Scientist: The binder covers a largely helical surface, where aromatic side chains lie among acidic and basic ones, on a DUF6415 family natural product biosynthesis protein from an unclassified Streptomyces.

The target is: MLGLLRRWAWTALDSEAVLDDVATALDGMTPSEEAIGTFVRRLRGHLMQLVDIAVSTRVRQKSAYADILIQQARALRAEEMPGGHHRGVPHLRRTAWFVSELLDQLVALGSIEGAA

The starting minibinder, 73 residues long, is: MSFDEEQFNRFLESYARFVERVKEGGAYDEEEREAFRKIAAALLAQMPDELVDKQLRLLRKPKRELEEALAAQ

Predicted complex (target, then binder):
Amino acid sequence: MLGLLRRWAWTALDSEAVLDDVATALDGMTPSEEAIGTFVRRLRGHLMQLVDIAVSTRVRQKSAYADILIQQARALRAEEMPGGHHRGVPHLRRTAWFVSELLDQLVALGSIEGAA
Amino acid sequence: MSFDEEQFNRFLESYARFVERVKEGGAYDEEEREAFRKIAAALLAQMPDELVDKQLRLLRKPKRELEEALAAQ
């Protein structure tokens, strides 16, 4: 059972696509009103996939910072999907920052192999 | 809830100094790096939505420079 969950989580993660989405979300071009909802959904998906990996590899017991990141990720997911561009852009950028931080932490702790 | 921009700027200055120490090959403590990252995460979580674009750009600079410096080692 554990081996299947571990394999599913890691074979489903495309860390290069995650990094590309993070760079797009943080590099200053504001997405259009039509694109923002799809992009927020993608980043929320990345964020929750990273939380799943973090929990299944027990990184909360190895790093107080990882625990903080998981708590913040869950708080962001618990927010309602923003209903417009004004609220959507800050949410997108916060989500991208925490995606970046959590991914970096999981690579450092050996839960994810670093991108080449 | 009132976000203290002066406190944020002092934090950015401290973070930038830490990054310069790492770039120069100076000793650094992983716990010190983690403390800066914790504070940055807390500030981003607390700041009002209208400040996120501006303040997040300011946070990205030391974060990116640190990542580049560590990758070069």

How do they meet?

Colleague: The binder's second helix lies against target Tyr65, Ile68 and Phe98, its third reaches target Leu26, Asp27, Pro90 and Arg93, and both touch target Arg94 and Trp97. All the structures here, and the outcomes judged from their interfaces, are computed rather than measured.

Scientist: What happens with p.Ala45Glu in the binder's second helix and p.Arg64His in its third?

Colleague: The modelled interaction gets much weaker. Binder Ala45 originally grazes target Gln72 and Arg94, while binder Arg64 forms a salt bridge with target Asp27. The variant cannot be placed reliably, so crowding by glutamate and loss of the charge pair are only possible explanations.

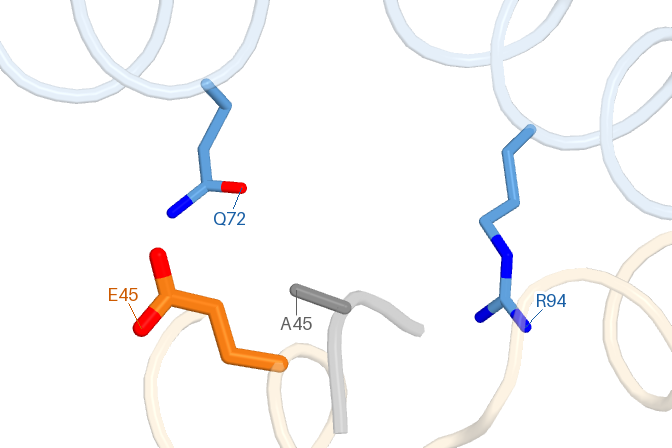
The p.Ala45Glu substitution is overlaid on the earlier pose, with the old side chain gray, the new one orange, and target Gln72 and Arg94 blue. Each close-up shows one of several predicted models, with close polar atoms joined by dashes; the description keeps to bonds found in a majority of the models.

Scientist: And p.Lys38Arg, in the second helix?

Colleague: Predicted binding is essentially unchanged. Both side chains rest against target Tyr65 and Ile68, suggesting that either long, positive residue can cover this patch. The starting sequence remains the working design.

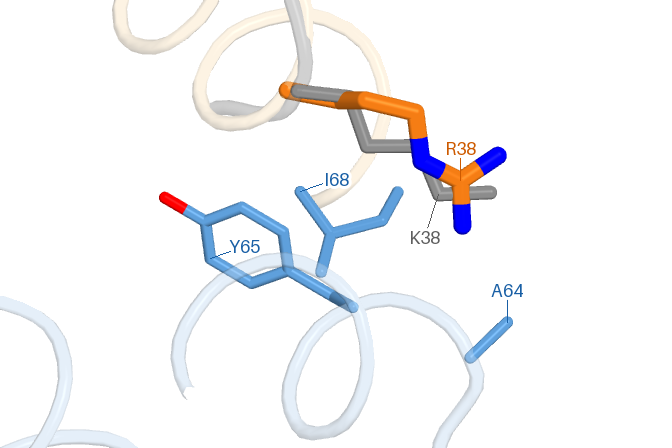
The p.Lys38Arg substitution is shown with target Ala64, Tyr65 and Ile68.

Scientist: What about p.Glu34Thr with p.Arg37Met, on that same helix?

Colleague: Together they are predicted to diminish binding sharply. Both original residues touch target Tyr65. Binder Glu34 also hydrogen-bonds to target Ser63, while binder Arg37 makes salt bridges with target Glu101 and Asp104 and a hydrogen bond to Gln105. Threonine is shorter and methionine uncharged, which may undo this network, but the variant's position is uncertain.

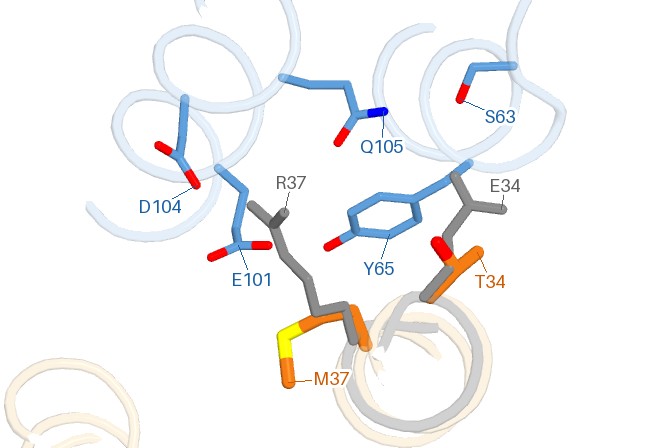
Overlaid on the earlier pose, p.Glu34Thr and p.Arg37Met appear with target Ser63, Tyr65, Glu101, Asp104 and Gln105.

Scientist: How does p.Arg37Val fare alongside p.Leu44Trp, further along the helix?

Colleague: Much weaker binding is predicted. Binder Leu44 normally nestles against target Arg94, Trp97 and Phe98. Tryptophan may be too large there, and valine cannot supply the salt bridges of binder Arg37. No dependable arrangement emerges, and the two effects cannot be separated.

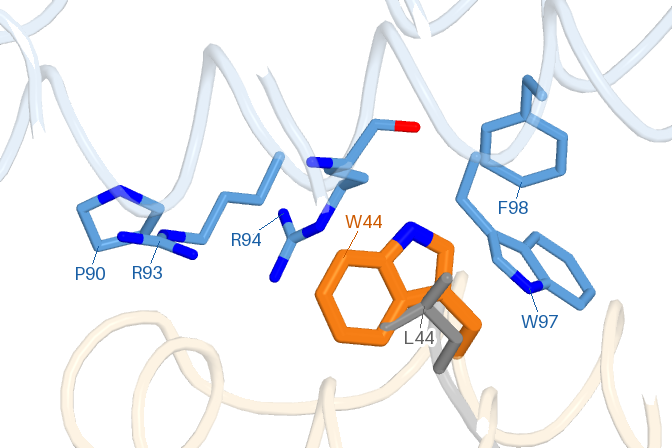
The p.Leu44Trp substitution is shown with target Pro90, Arg93, Arg94, Trp97 and Phe98.

Scientist: In the third helix, what do p.Val52Trp and p.Arg60Ser do together?

Colleague: They greatly weaken the modelled interaction. Binder Val52 sits against target Pro90, and binder Arg60 lies along target Leu26 and Trp97 while pairing with Asp27. The variant adds bulk at one site and removes reach and charge at the other. Either could matter, though its new contacts are too uncertain to read.

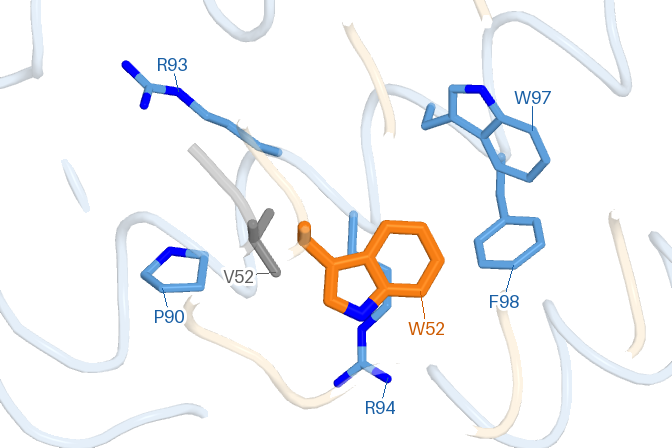
The p.Val52Trp substitution appears with target Pro90, Arg93, Arg94, Trp97 and Phe98.

Scientist: And p.Asp49Glu, near the start of that helix?

Colleague: Predicted binding falls steeply. Binder Asp49 forms salt bridges with target Arg87 and Arg94 and touches Pro90. Glutamate keeps the others but loses Arg94. Elsewhere, binder Lys38 gains contact with target Ala64, and binder Arg37 loses its bond to target Gln105. With charge conserved, the extra carbon probably puts the acid in a less useful place.

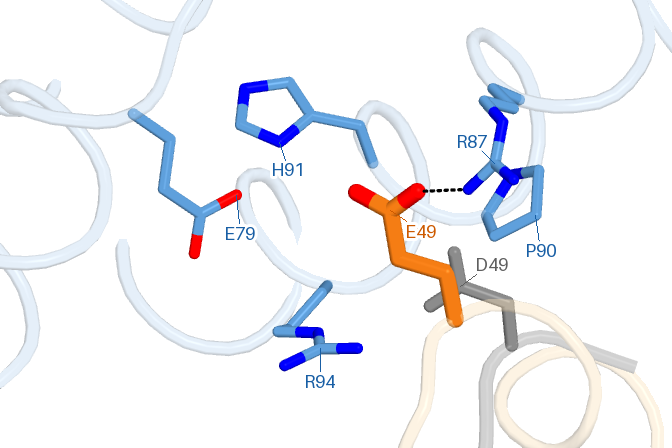
The p.Asp49Glu substitution is shown with target residues including Arg87, Pro90 and Arg94.

Scientist: What about p.Arg37Glu with p.Met47Phe, in the loop between those helices?

Colleague: The modelled interaction becomes far weaker. Reversing the charge of binder Arg37 could repel target Glu101 and Asp104. Binder Met47 has a backbone hydrogen bond with target Arg94, which a rigid ring might disturb by shifting the loop. Without a trustworthy placement, both ideas remain conjecture.

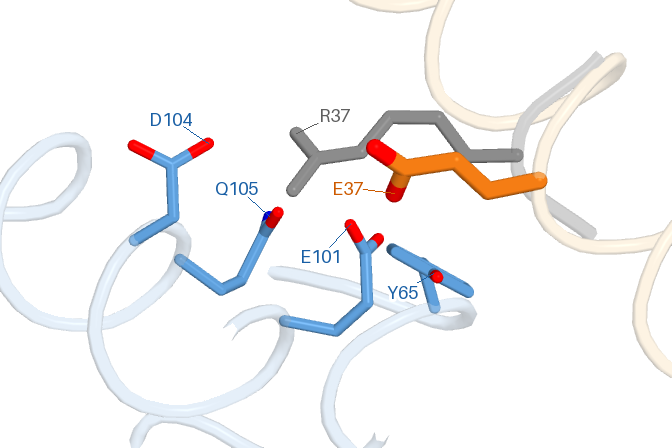
The p.Arg37Glu substitution is overlaid on the earlier pose beside target Tyr65, Glu101, Asp104 and Gln105.

Scientist: Suppose p.Arg33Lys in the second helix accompanies p.Lys63Tyr in the third?

Colleague: That is predicted to diminish binding greatly. Neither residue at binder position 33 holds a lasting contact. Binder Tyr63 touches target Trp97 and Glu101 as lysine does, but the salt bridge to Glu101 becomes a hydrogen bond. Binder Arg37 also loses target Gln105, and binder Leu56 loses target Leu26. The missing charge may contribute, though this variant does not isolate it.

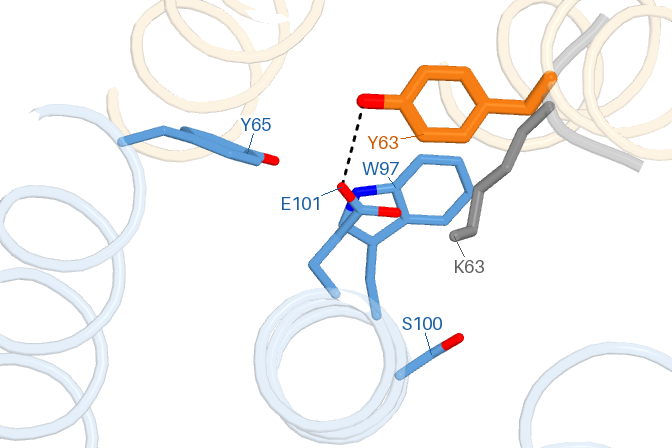
The p.Lys63Tyr substitution appears with target Tyr65, Trp97, Ser100 and Glu101.

Scientist: What comes of p.Ala41Trp in the second helix with p.Arg60Ile?

Colleague: A large drop in predicted binding. Binder Trp41 keeps alanine's contact with target Phe98 and adds Trp97. Binder Ile60, however, retains only target Leu26, giving up Trp97 and the Asp27 salt bridge, and binder Lys63 packs less against target Glu101. The added aromatic contact apparently cannot offset the other changes.

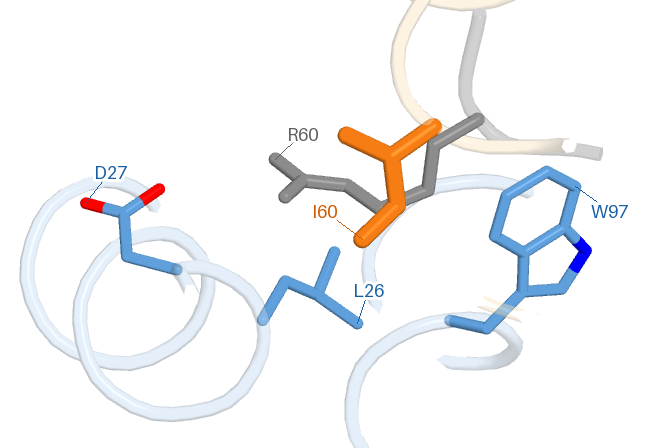
The p.Arg60Ile substitution is shown with target Leu26, Asp27 and Trp97.

Scientist: And p.Ala45Pro alone?

Colleague: The modelled interaction gets far weaker, and the binder has no convincing placement. Its Ala45 only brushes target Gln72 and Arg94, so the cause may lie in the backbone. Proline lacks the amide hydrogen that a helix uses and could distort the segment carrying binder Leu44.

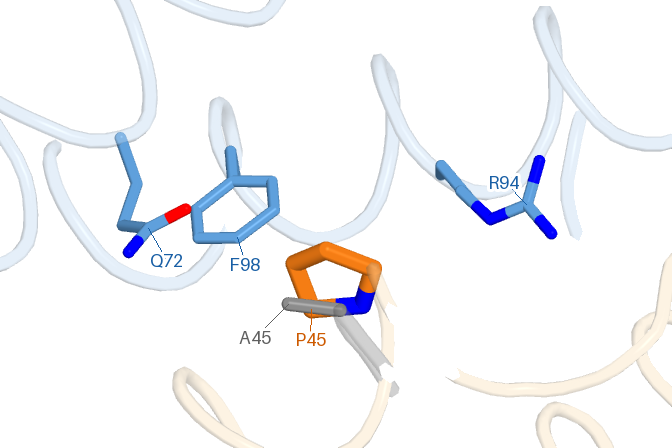
The p.Ala45Pro substitution appears with target Gln72, Arg94 and Phe98.

Scientist: What does p.Arg37Lys do?

Colleague: It leaves predicted binding about level. Lysine stays against target Tyr65 but lacks arginine's backbone hydrogen bond with it, as well as the links to target Glu101, Asp104 and Gln105. Those particular bonds therefore seem dispensable, at least while a long, positive side chain remains. The substitution is not carried forward.

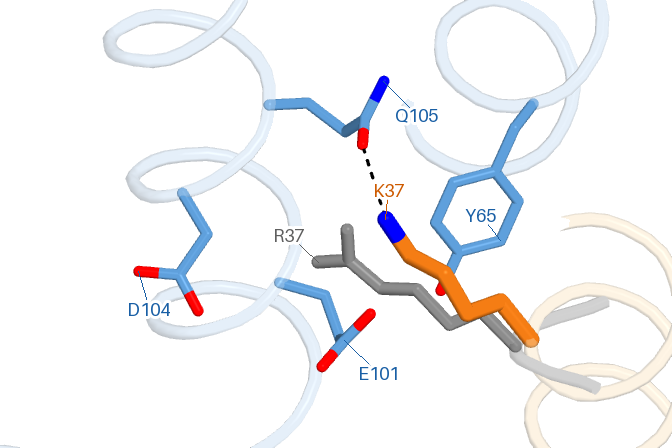
The p.Arg37Lys substitution is shown with target Tyr65, Glu101, Asp104 and Gln105.

Scientist: And p.Arg37Gln?

Colleague: Here the modelled interaction gets weaker. Glutamine, like lysine, keeps only the packing against target Tyr65, so direct contacts do not explain the difference. A positive charge may help near target Glu101 and Asp104 even without a close salt bridge.

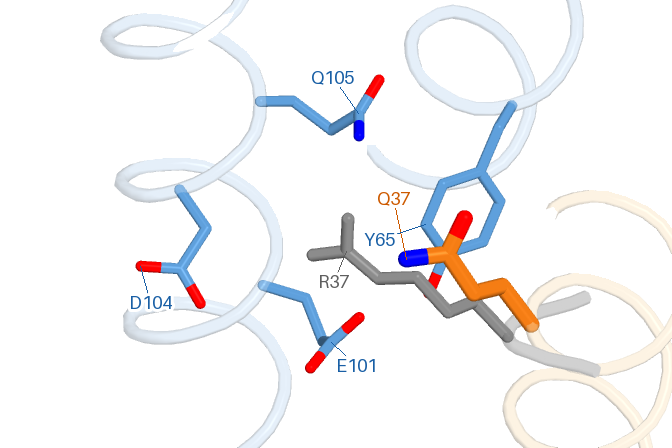
The p.Arg37Gln substitution is shown with target Tyr65, Glu101, Asp104 and Gln105.

Scientist: How about p.Glu34Arg?

Colleague: It is predicted to diminish binding severely. Binder Glu34 hydrogen-bonds to target Ser63 and leans on Tyr65, whereas arginine finds no stable partner. Binder Arg37 also loses its bond to target Gln105. This site probably suits a hydrogen-bond acceptor better than a longer, positive donor.

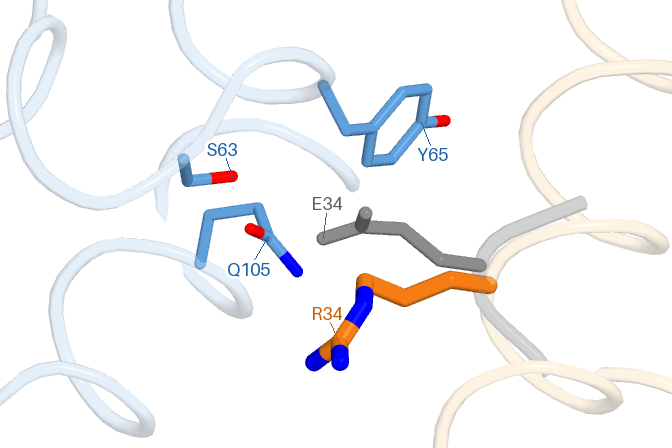
The p.Glu34Arg substitution appears with target Ser63, Tyr65 and Gln105.

Scientist: What happens with p.Leu44Phe?

Colleague: Computed binding is much weaker. Phenylalanine keeps leucine's contacts with target Arg94 and Trp97, including the backbone hydrogen bond, but loses Phe98. Binder Arg37 also loses its polar links to target Tyr65, Glu101 and Gln105. The ring may fit poorly enough to displace the helix.

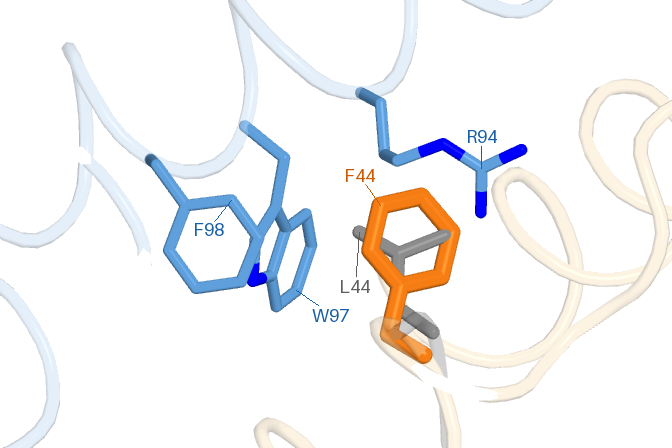
The p.Leu44Phe substitution is shown with target Arg94, Trp97 and Phe98.

Scientist: And p.Arg33Leu?

Colleague: The modelled interaction weakens. Neither side chain consistently touches the target, yet nearby binder Arg37 loses its polar links to target Tyr65, Glu101 and Gln105. Since the lysine variant at binder position 37 tolerates such losses, they are an incomplete explanation. Removing positive charge near the target's acidic patch may also count.

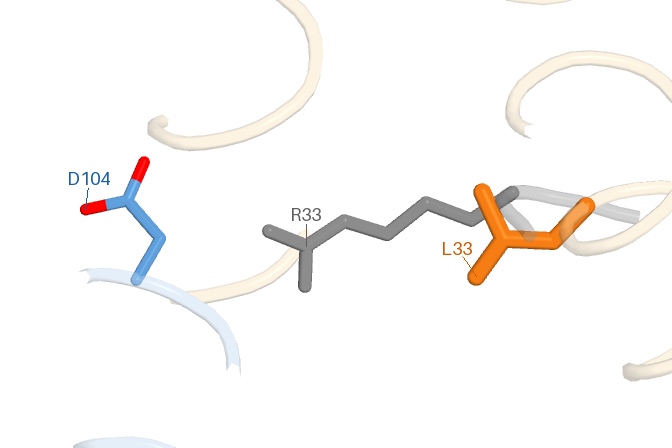
The p.Arg33Leu substitution appears with target Asp104.

Scientist: What about p.Leu44Val with p.Leu56Ile, in the third helix?

Colleague: The pair is predicted to boost binding, and this variant becomes the working design. Binder Val44 preserves leucine's contacts with target Arg94, Trp97 and Phe98. Binder Ile56 keeps target Arg93 and Trp97 but lets go of Leu26. Both new side chains branch close to the backbone and may fit more comfortably around target Trp97, though neither can be credited alone.

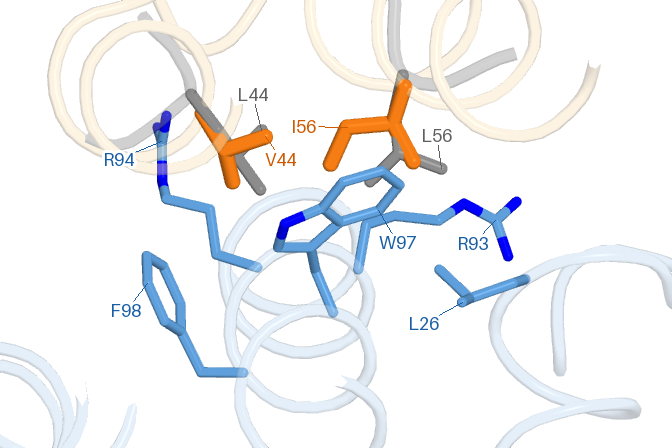
The p.Leu44Val and p.Leu56Ile substitutions are shown with target Leu26, Arg93, Arg94, Trp97 and Phe98.

Scientist: On that background, what does p.Val52Trp do by itself?

Colleague: It makes the modelled interaction far weaker. In the working design, binder Val52 touches target Pro90 and Arg93. Tryptophan trades Pro90 for Arg94, and binder Ile56 loses contact with target Arg93. The large ring seems to disrupt its neighbour's packing as well as the local fit.

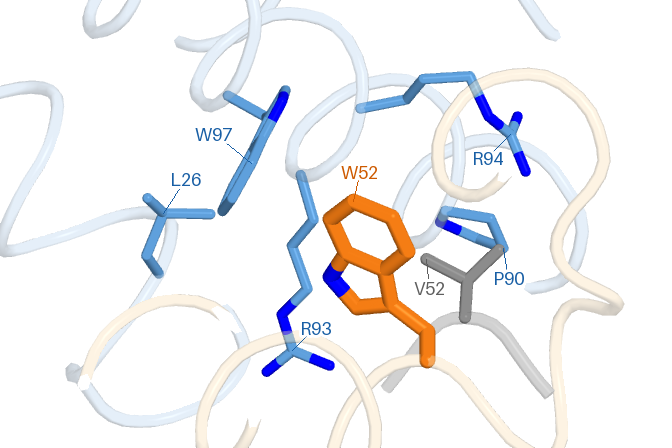
The p.Val52Trp substitution appears with target Leu26, Pro90, Arg93, Arg94 and Trp97.

Scientist: And p.Leu59Ile, further along the third helix?

Colleague: The modelled interaction gets stronger, so this substitution joins the working design. The contacts do not explain why: binder Leu59 rests against target Trp97, isoleucine only skims it, and binder Val44 loses its packing against target Arg94.

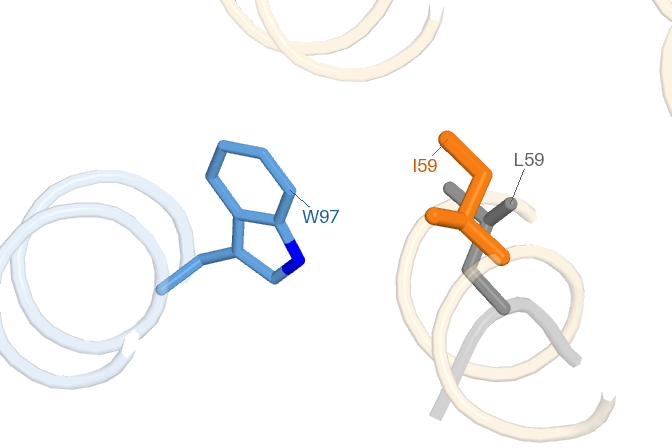
The p.Leu59Ile substitution is shown with target Trp97.

Scientist: What about p.Arg37Gln now, with p.Ala42His in the same helix?

Colleague: Predicted binding hardly moves, and neither substitution is kept. Binder position 42 makes no persistent contact as alanine or histidine. In this working design, binder Arg37 only lies against target Tyr65, as glutamine does. That may explain why glutamine is tolerated here, although compensation by histidine cannot be excluded.

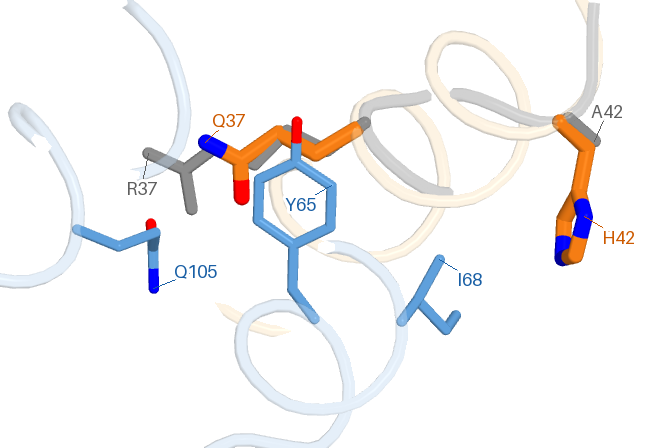
The p.Arg37Gln and p.Ala42His substitutions appear with target Tyr65, Ile68 and Gln105.

Scientist: Which design comes out best overall?

Colleague: The one carrying p.Leu44Val, p.Leu56Ile and p.Leu59Ile. Its predicted binding is far stronger than the starting design's, and its interface is modelled with confidence.

Its sequence is: MSFDEEQFNRFLESYARFVERVKEGGAYDEEEREAFRKIAAALVAQMPDELVDKQIRLIRKPKRELEEALAAQ

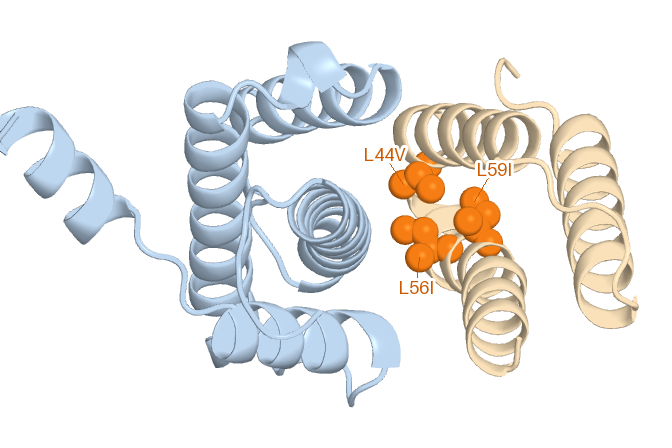
The whole final complex shows the target in pale blue and the binder in pale orange, with side chains that differ from the start as orange spheres.

Scientist: So what does this target want from a binder?

Colleague: The predictions favor compact, nonpolar side chains at the centre: binder Val44 against target Trp97 and Phe98, binder Ile56 against target Arg93 and Trp97, and binder Val52 against target Pro90. Binder Ala40 and Ala41 also meet target Trp97, and isoleucine is preferred to leucine at binder position 59 despite little contact.

Around that centre, they favor complementary charges. Binder Asp49 and Asp53 pair with target Arg94 and Arg93 respectively, binder Arg60 with target Asp27, and binder Lys63 with target Glu101 and Asp104, although of these only position 49 is varied alone. By target Tyr65 and Ile68, they favor a hydrogen-bonding glutamate at binder position 34 and long side chains such as arginine or lysine at 37 and 38.

On the binder, the predictions argue against aromatic bulk at 44 or 52, proline at 45, a longer acid at 49, charge reversal at 34 and leucine at 33. They appear to reward side-chain shape and well-placed charge more than added size.